Tuning a minibinder against a DUF4180 protein

The target is a DUF4180 domain-containing protein from Bacteroidota.

Target sequence: MEIQFEFYENGETKVAELLSRTLIHSAAEMLDIMMGAYYQGASSLIIHQGHLSGSFFDLKTGVAGDILQKFSTYRMRLAIIGKFDNFSSKSLADFIRESNKFGRINFCGNIEEARLALSK

Starting minibinder: MSEKGKKRLEAFLKKQGLTYEEFKEKAKEDPEEQALLFKVFLYSNPDPELELSDEEVEEVIEEVLND

Predicted structure:
């Protein structure tokens, strides 16, 4: 399957935004996309909330933790654009807050916020 | 380290496939990220009898760094 990105120059870094309409169910699928961006010179990835299956937001599946581990291992950063101001559980709210604090995975409301988060 | 902290850390390390010494090396490199990964493990695998607060997670990481 051909994966398409739009690229941004974000200061001294290159950021890839995932354009393909695909649904990511697992850390393995995310790794394929992440490495596709990496091979095209990006050090950071932007996706939209709709790219993630519901399993990501159900912490007991382990998908979010596994994805975080992949980005940590490969020293890449992620921003997810979506609406995150109405949490379905305390654990998910805690995860989002802590994740935004450390900046490996960033939950943002729009592309401008995503690019700012990834510029830090 | 508390008994709760030790048990939860052991479970985390088993899932990660890491020895304690390997984890210690990772925590030296980036203690904040290892704390985040541990917290996400705890959020994903809740245990009401062995619940750790965010402060207790930070204490576990700090004790590993000083061990």
């Amino acid at each position: 399957m051909e994966i398409q990105f739009e690229f941004y120059e974000n200061g001294e870094t290159k950021v890839a935004e995932l354009l393909s309409r695909t649904l990511i169910h697992s850390a393995a699928e995310m790794l394929d996309i992440m490495m596709g961006a990496y091979y095209q010179g990006a050090s950071s990835l932007i996706i939209h909330q709709g790219h993630l299956s519901g399993s990501f937001f159900d912490l007991k599946t382990g998908v979010a933790g596994d994805i975080l581990q992949k980005f940590s291992t490969y020293r890449m950063r992620l921003a997810i654009i979506g609406k995150f101001d109405n949490f379905s559980s305390k654990s998910l709210a805690d995860f989002i807050r802590e994740s935004n604090k450390f900046g490996r995975i960033n939950f943002c409301g729009n592309i401008e916020e995503a690019r700012l988060a990834l510029s830090k | 380290m508390s008994e709760k902290g030790k048990k939860r850390l052991e479970a985390f390390l088993k899932k990660q496939g890491l020895t304690y010494e390997e984890f210690k090396e990772k925590a030296k490199e980036d203690p904040e990220e290892q704390a985040l990964l541990f917290k996400v493990f705890l959020y994903s695998n809740p245990d009401p009898e062995l619940e750790l607060s965010d402060e207790e997670v930070e204490e576990v990481i700090e004790e590993v760094l000083n061990d």

Every structure and outcome here comes from computational prediction, and none has been measured in an assay.

Trial 1 makes two swaps in the binder's third helix, L36M and S44A. Once they are introduced, the binder is predicted to be about as tight as the starting design. The binder's L36 lies against the target's L68, E98, S99 and F102. Methionine, also nonpolar but more flexible, fills much the same space, trading L68 for F95. The binder's S44 hydrogen-bonds to the backbone of the target's L59, while alanine simply rests against that residue. Elsewhere, the binder's D54 gains a salt bridge to the target's R97, and its Y43 loses touch with L59. The gains and losses may roughly cancel. The starting design remains the incumbent, the design to beat.

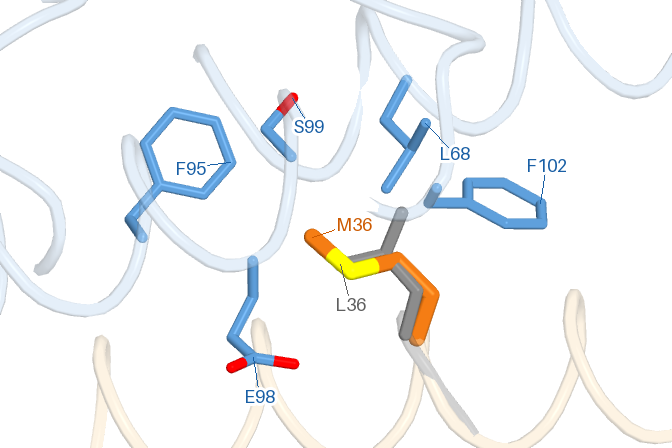
L36M beside the target's L68, F95, E98, S99 and F102, with the old side chain in gray, the new one in orange and target residues in blue. These views use one predicted model apiece and draw its polar contacts as dashes; the text follows the consensus of the predictions, so the two can differ.

Trial 2 pairs E33G with S44N, both in the third helix. Following these swaps, the binder is expected to hold the target far less tightly. In the incumbent, E33 sits against the target's S72, hydrogen-bonds to it and forms a salt bridge with R104 in a target loop. Glycine can offer none of that and also tends to destabilize helices. Asparagine puts a larger group where serine met the target's backbone. The model cannot place this variant reliably, so there are no new contacts to inspect, and either swap could be responsible.

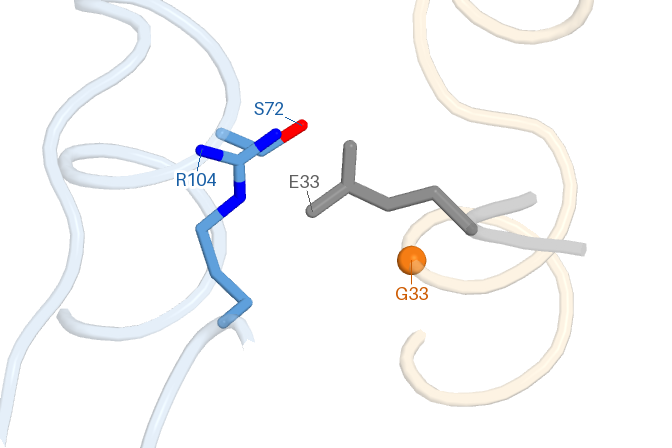
E33G with the target's S72 and R104.

Trial 3 tries E29Y, in the second helix, with E33A. The predicted verdict is a large setback. The binder's E29 forms a salt bridge with the target's R75, so the two swaps each remove an acid that faces an arginine. Alanine suits a helix much better than glycine does, but it cannot stand in for a carboxylate. Losing both charge pairs is a plausible cause, though without a trustworthy pose it is only an inference.

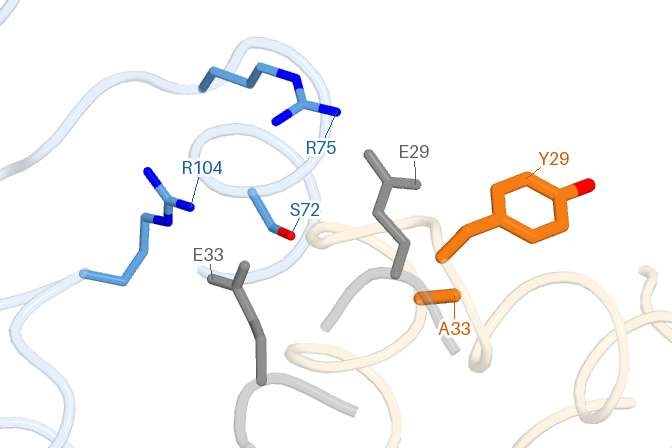
E33A and E29Y, laid onto the earlier design's pose, with the target's S72, R75 and R104.

Trial 4 combines E32D and L37R in the third helix. This variant's affinity is estimated to be far below the incumbent's. The binder's position 32 still meets the target's F102 with the shorter acid. At 37, leucine contacts the target's L68 and Q69, whereas arginine keeps only L68 and brings a charge close to that greasy side chain. The binder's first helix also lets go: K15 loses its salt bridge to the target's D66, and Q16 its hydrogen bond to Q69. Arginine looks like the more disruptive swap, but the two are not tested apart.

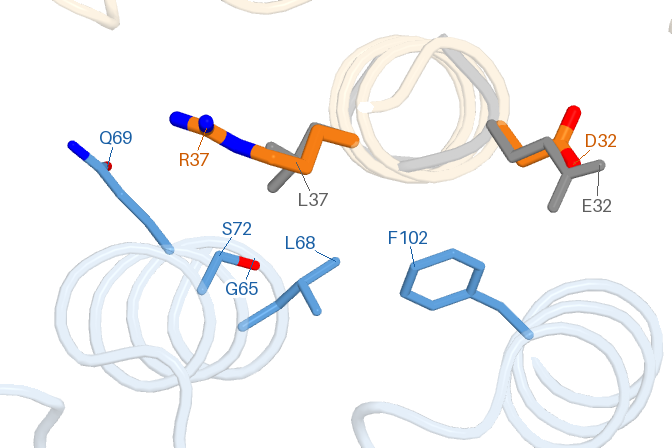
L37R and E32D with the target's G65, L68, Q69, S72 and F102.

Trial 5 introduces L36F and S44T. For this pair, the model expects binding to fall sharply. Phenylalanine keeps the leucine's neighbors on the target and adds F95, which sounds promising, and the binder's Q16 settles against Q69. But threonine only grazes the target's L59 and K60, without serine's backbone hydrogen bond. The binder's E33 also comes away from S72, and its K39 loses a salt bridge to the target's E98. The rigid ring or the branched threonine may be nudging the helix out of position. Touching more of the target at one spot does not guarantee a better fit overall.

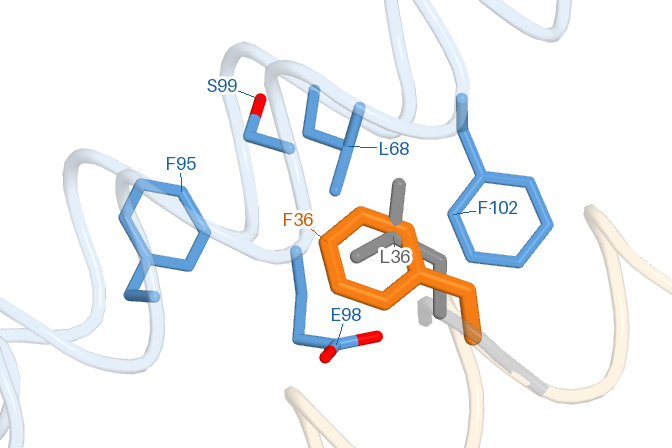
L36F among the target's L68, F95, E98, S99 and F102.

Trial 6 brings in K15E, in the first helix, and S44R. On these swaps, the prediction is much looser binding. K15E turns a salt bridge with the target's D66 into a likely repulsion between acids. S44R replaces a small backbone hydrogen-bonder with a long, positive side chain near the target's K60, which is also positive. Both could be electrostatically unfavorable, but the model finds no convincing arrangement to check that against.

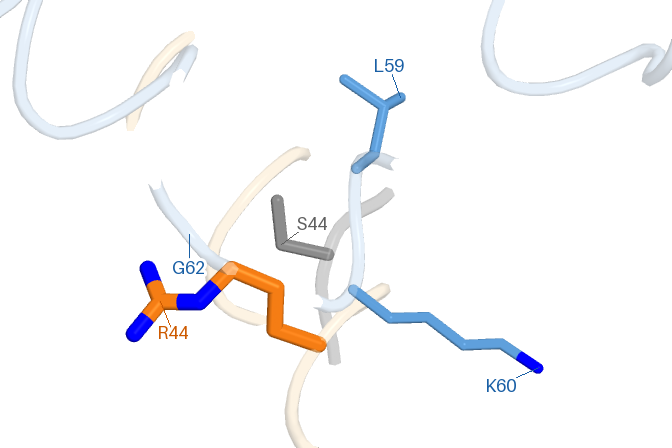
S44R near the target's L59, K60 and G62.

Trial 7 tests E33M with S44E. Once these are in, the binder is predicted to be much weaker. Methionine has roughly glutamate's reach, but lacks the charge to pair with the target's R104 and is a poor hydrogen-bond partner for S72. Glutamate at 44, unlike serine, cannot donate a hydrogen bond to a backbone carbonyl. The complex is too uncertain to show which loss matters more.

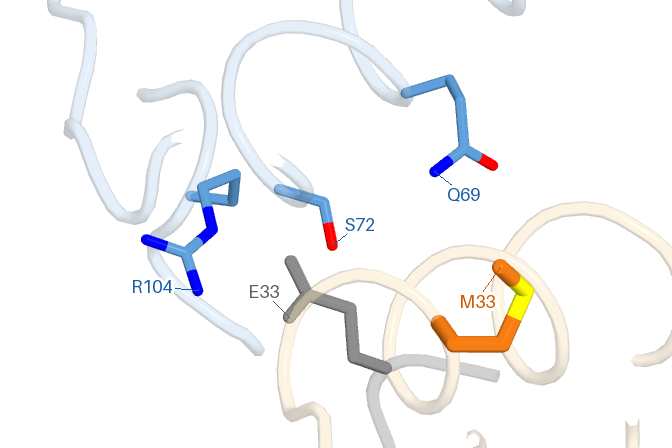
E33M, laid onto the earlier design's pose, with the target's Q69, S72 and R104.

Trial 8 puts E32R together with S44T. With these swaps, the binder is expected to grip far less tightly. Arginine at 32 lies against the target's F102, as glutamate does. Threonine contacts the target's K60 and again fails to keep the hydrogen bond to L59. The binder also loses the salt bridges from K15 to D66 and from K39 to E98, along with Y43's contact with F95. S44T has now featured in two large drops with different partners. That casts suspicion on a side chain that branches so near the helix backbone, without proving it is the cause.

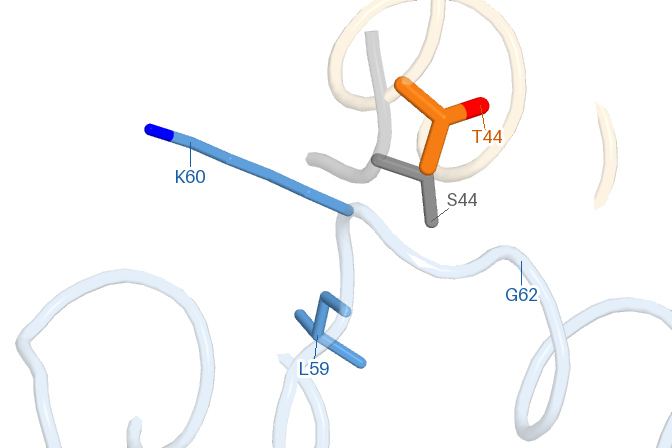
S44T beside the target's L59, K60 and G62.

Trial 9 changes two neighbors, with L36V and L37Y. In summary, the model predicts a major setback. In the incumbent, these leucines share the target's L68, with L36 extending toward F102 and L37 toward Q69. Valine is shorter and less comfortable in a helix, while tyrosine adds bulk and a polar tip. Altering both may spoil the nonpolar center of the interface, although no dependable pose emerges to confirm it.

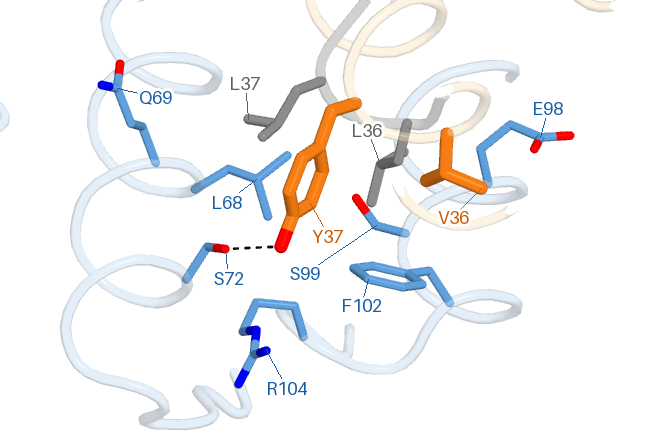
L37Y and L36V with the target's L68, Q69, S72, E98, S99, F102 and R104.

Trial 10 makes the swaps E32H and L37F. The variant's affinity is estimated to be higher than the incumbent's. Histidine keeps position 32 against the target's F102. Phenylalanine retains leucine's contacts with L68 and Q69 and extends to S72, so a flat, nonpolar ring plausibly covers this face of the target's helix more fully. The binder's K39 now lies against E98, its S44 against L59, and its D54 forms a salt bridge with R97. In exchange, the bridge from K15 to D66 goes, as does the close packing of E33 on S72 and of Y43 on L59. Both swaps are carried forward into a new incumbent.

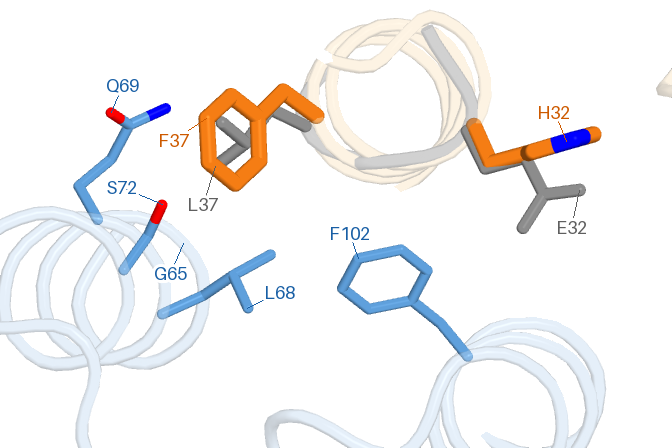
L37F and E32H with the target's G65, L68, Q69, S72 and F102.

Trial 11 applies H32E, restoring the original glutamate, along with S44Q. For these swaps, the model expects binding to rise. Position 32 stays on the target's F102. Glutamine at 44 gives up serine's hydrogen bond to the backbone of L59, but still lies against that residue, reaches G62 in a target loop and hydrogen-bonds to the backbone of G65. Glycines leave the backbone exposed, and a slender side chain ending in a neutral amide seems well suited to reach it. This variant becomes the incumbent. It differs from the start only by L37F and S44Q, so the histidine is not needed for the predicted gain.

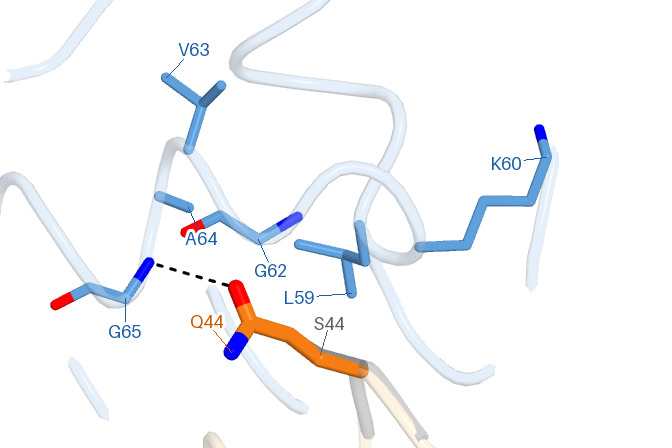
S44Q with the target's L59, K60, G62, V63, A64 and G65.

Trial 12 tries F37Y with D54E, in the fourth helix. The prediction for this pair is a far looser hold on the target. The longer acid at 54 behaves like the shorter one, bridging to the target's R97 while sitting near the like-charged E98. Tyrosine keeps the ring on L68 and Q69, and its hydroxyl hydrogen-bonds to S72. Meanwhile, the binder's E33 loses both its own hydrogen bond to S72 and its salt bridge to R104. The new bond may come at the cost of displacing a more useful partner.

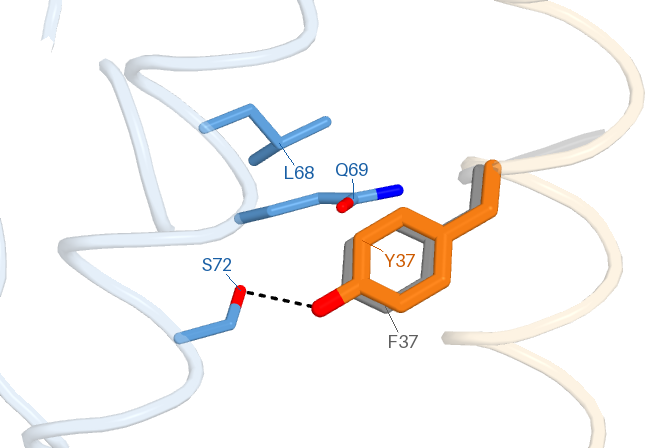
F37Y against the target's L68, Q69 and S72.

Trial 13 combines F37Y with Q44Y. Once both tyrosines are introduced, the binder is predicted to be far weaker. Position 37 again gains a hydroxyl where phenylalanine meets the target's S72. At 44, a broad, stiff ring replaces the glutamine that reaches past L59 and G62 to the backbone of G65. Crowding there is conceivable, but the model settles on no credible pose, and the effects cannot be separated.

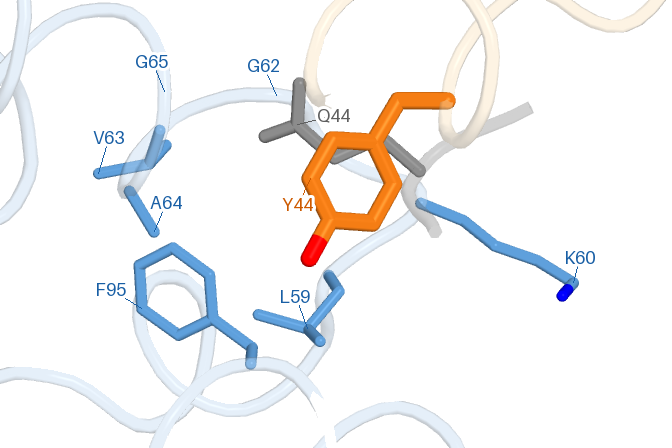
Q44Y with the target's L59, K60, G62, V63, A64, G65 and F95.

Trial 14 pairs D30E, in the loop before the third helix, with F37Q. Following these swaps, the binder is expected to bind much less tightly. The binder's D30 only brushes the target's F102, and glutamate preserves its charge. F37Q is the bigger chemical change, replacing the ring over L68, Q69 and S72 with a flexible polar side chain. Lost nonpolar packing is the likelier explanation, though the variant's placement is too doubtful to show it.

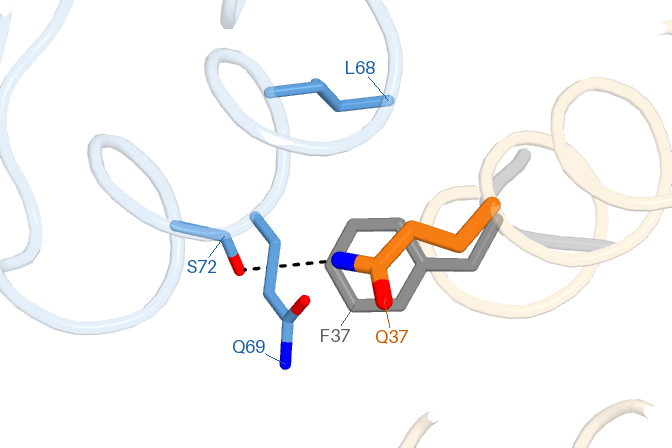
F37Q with the target's L68, Q69 and S72.

Trial 15 tests K39N and Q44T, both in the third helix. The computed result is a large setback. The binder's K39 lies along the target's E98 and forms a salt bridge with it, a job for which asparagine lacks both length and charge. Threonine is probably too short to make glutamine's bond to G65. There is no reliable pose, but the result agrees with the other variants carrying threonine at 44.

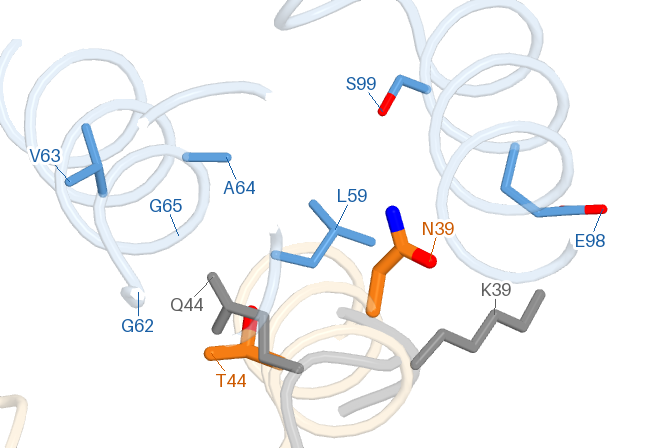
Q44T and K39N with the target's L59, G62, V63, A64, G65, E98 and S99.

Trial 16 makes the swaps D30N and F37Y. This variant's affinity is estimated to be far lower than the incumbent's. Asparagine at 30 just skims the target's F102, like the aspartate before it. Tyrosine again lies on L68 and Q69 and hydrogen-bonds to S72, and again the binder's E33 loses its bond to that serine. Seeing the same exchange with a different companion swap strengthens the inference that Y37 and E33 compete for S72.

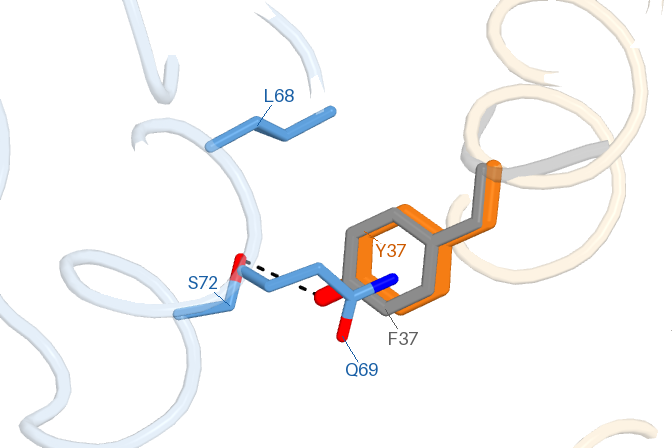
F37Y beside the target's L68, Q69 and S72.

Trial 17 introduces E33A with F37I. For this pair, the model expects binding to fall. Alanine touches the target's L68 and F102 but gives up glutamate's bonds to S72 and R104. Isoleucine keeps L68 and Q69 without reaching S72. The binder shifts, picking up hydrogen bonds from its K26 to the target's T73 and from its D30 to S72, plus a salt bridge from E29 to R75. At the same time, its K39 no longer lies against E98, and Y43 leaves D94 and F95. The new polar contacts may cushion the loss, but the incumbent stays.

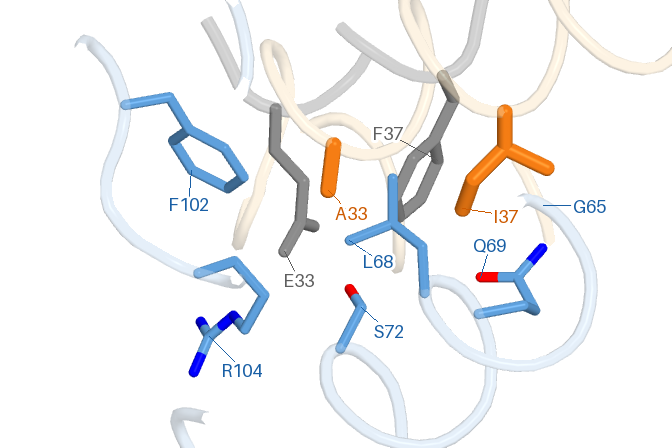
F37I and E33A with the target's G65, L68, Q69, S72, F102 and R104.

The best design overall comes from trial 11 and carries L37F and S44Q. It is predicted to bind far better than the start, with a confidently modelled interface.

Final sequence: MSEKGKKRLEAFLKKQGLTYEEFKEKAKEDPEEQALFFKVFLYQNPDPELELSDEEVEEVIEEVLND

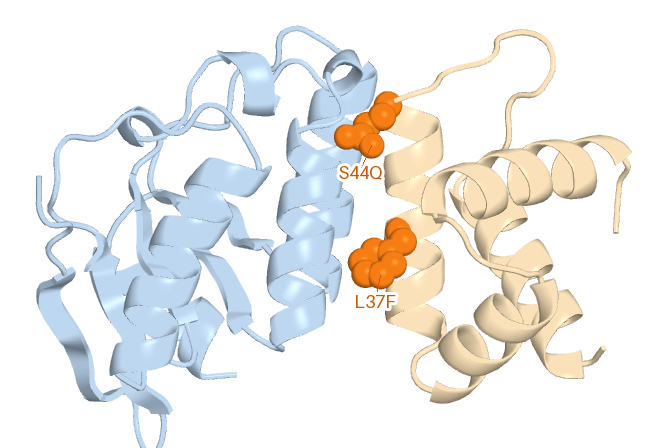
The whole final complex, with the target in pale blue, the binder in pale orange and the side chains that differ from the start as orange spheres.

The predictions favor a binder whose third helix lays a nonpolar core against the target: L36 on L68 and F102, V40 on F95, Y43 across D94, F95 and E98, and phenylalanine at 37 over L68, Q69 and S72. Around that core, they favor glutamate at 33 for the target's S72 and R104, lysine at 39 for E98, and glutamine at 44 to reach the backbone of G65. The binder's Q16 and D54 add links to Q69 and R97. Position 32 meets F102 with every side chain tried, and methionine appears tolerable at 36.

The predictions discourage polar or charged side chains at 37, even tyrosine, and any replacement tried for E33. Valine and phenylalanine at 36, and threonine, asparagine, tyrosine and charged residues at 44, appear only in much poorer variants. Since every trial changes two residues, these warnings are firmest where the pattern repeats: keep E33, keep a hydroxyl off the ring at 37, and avoid threonine at 44.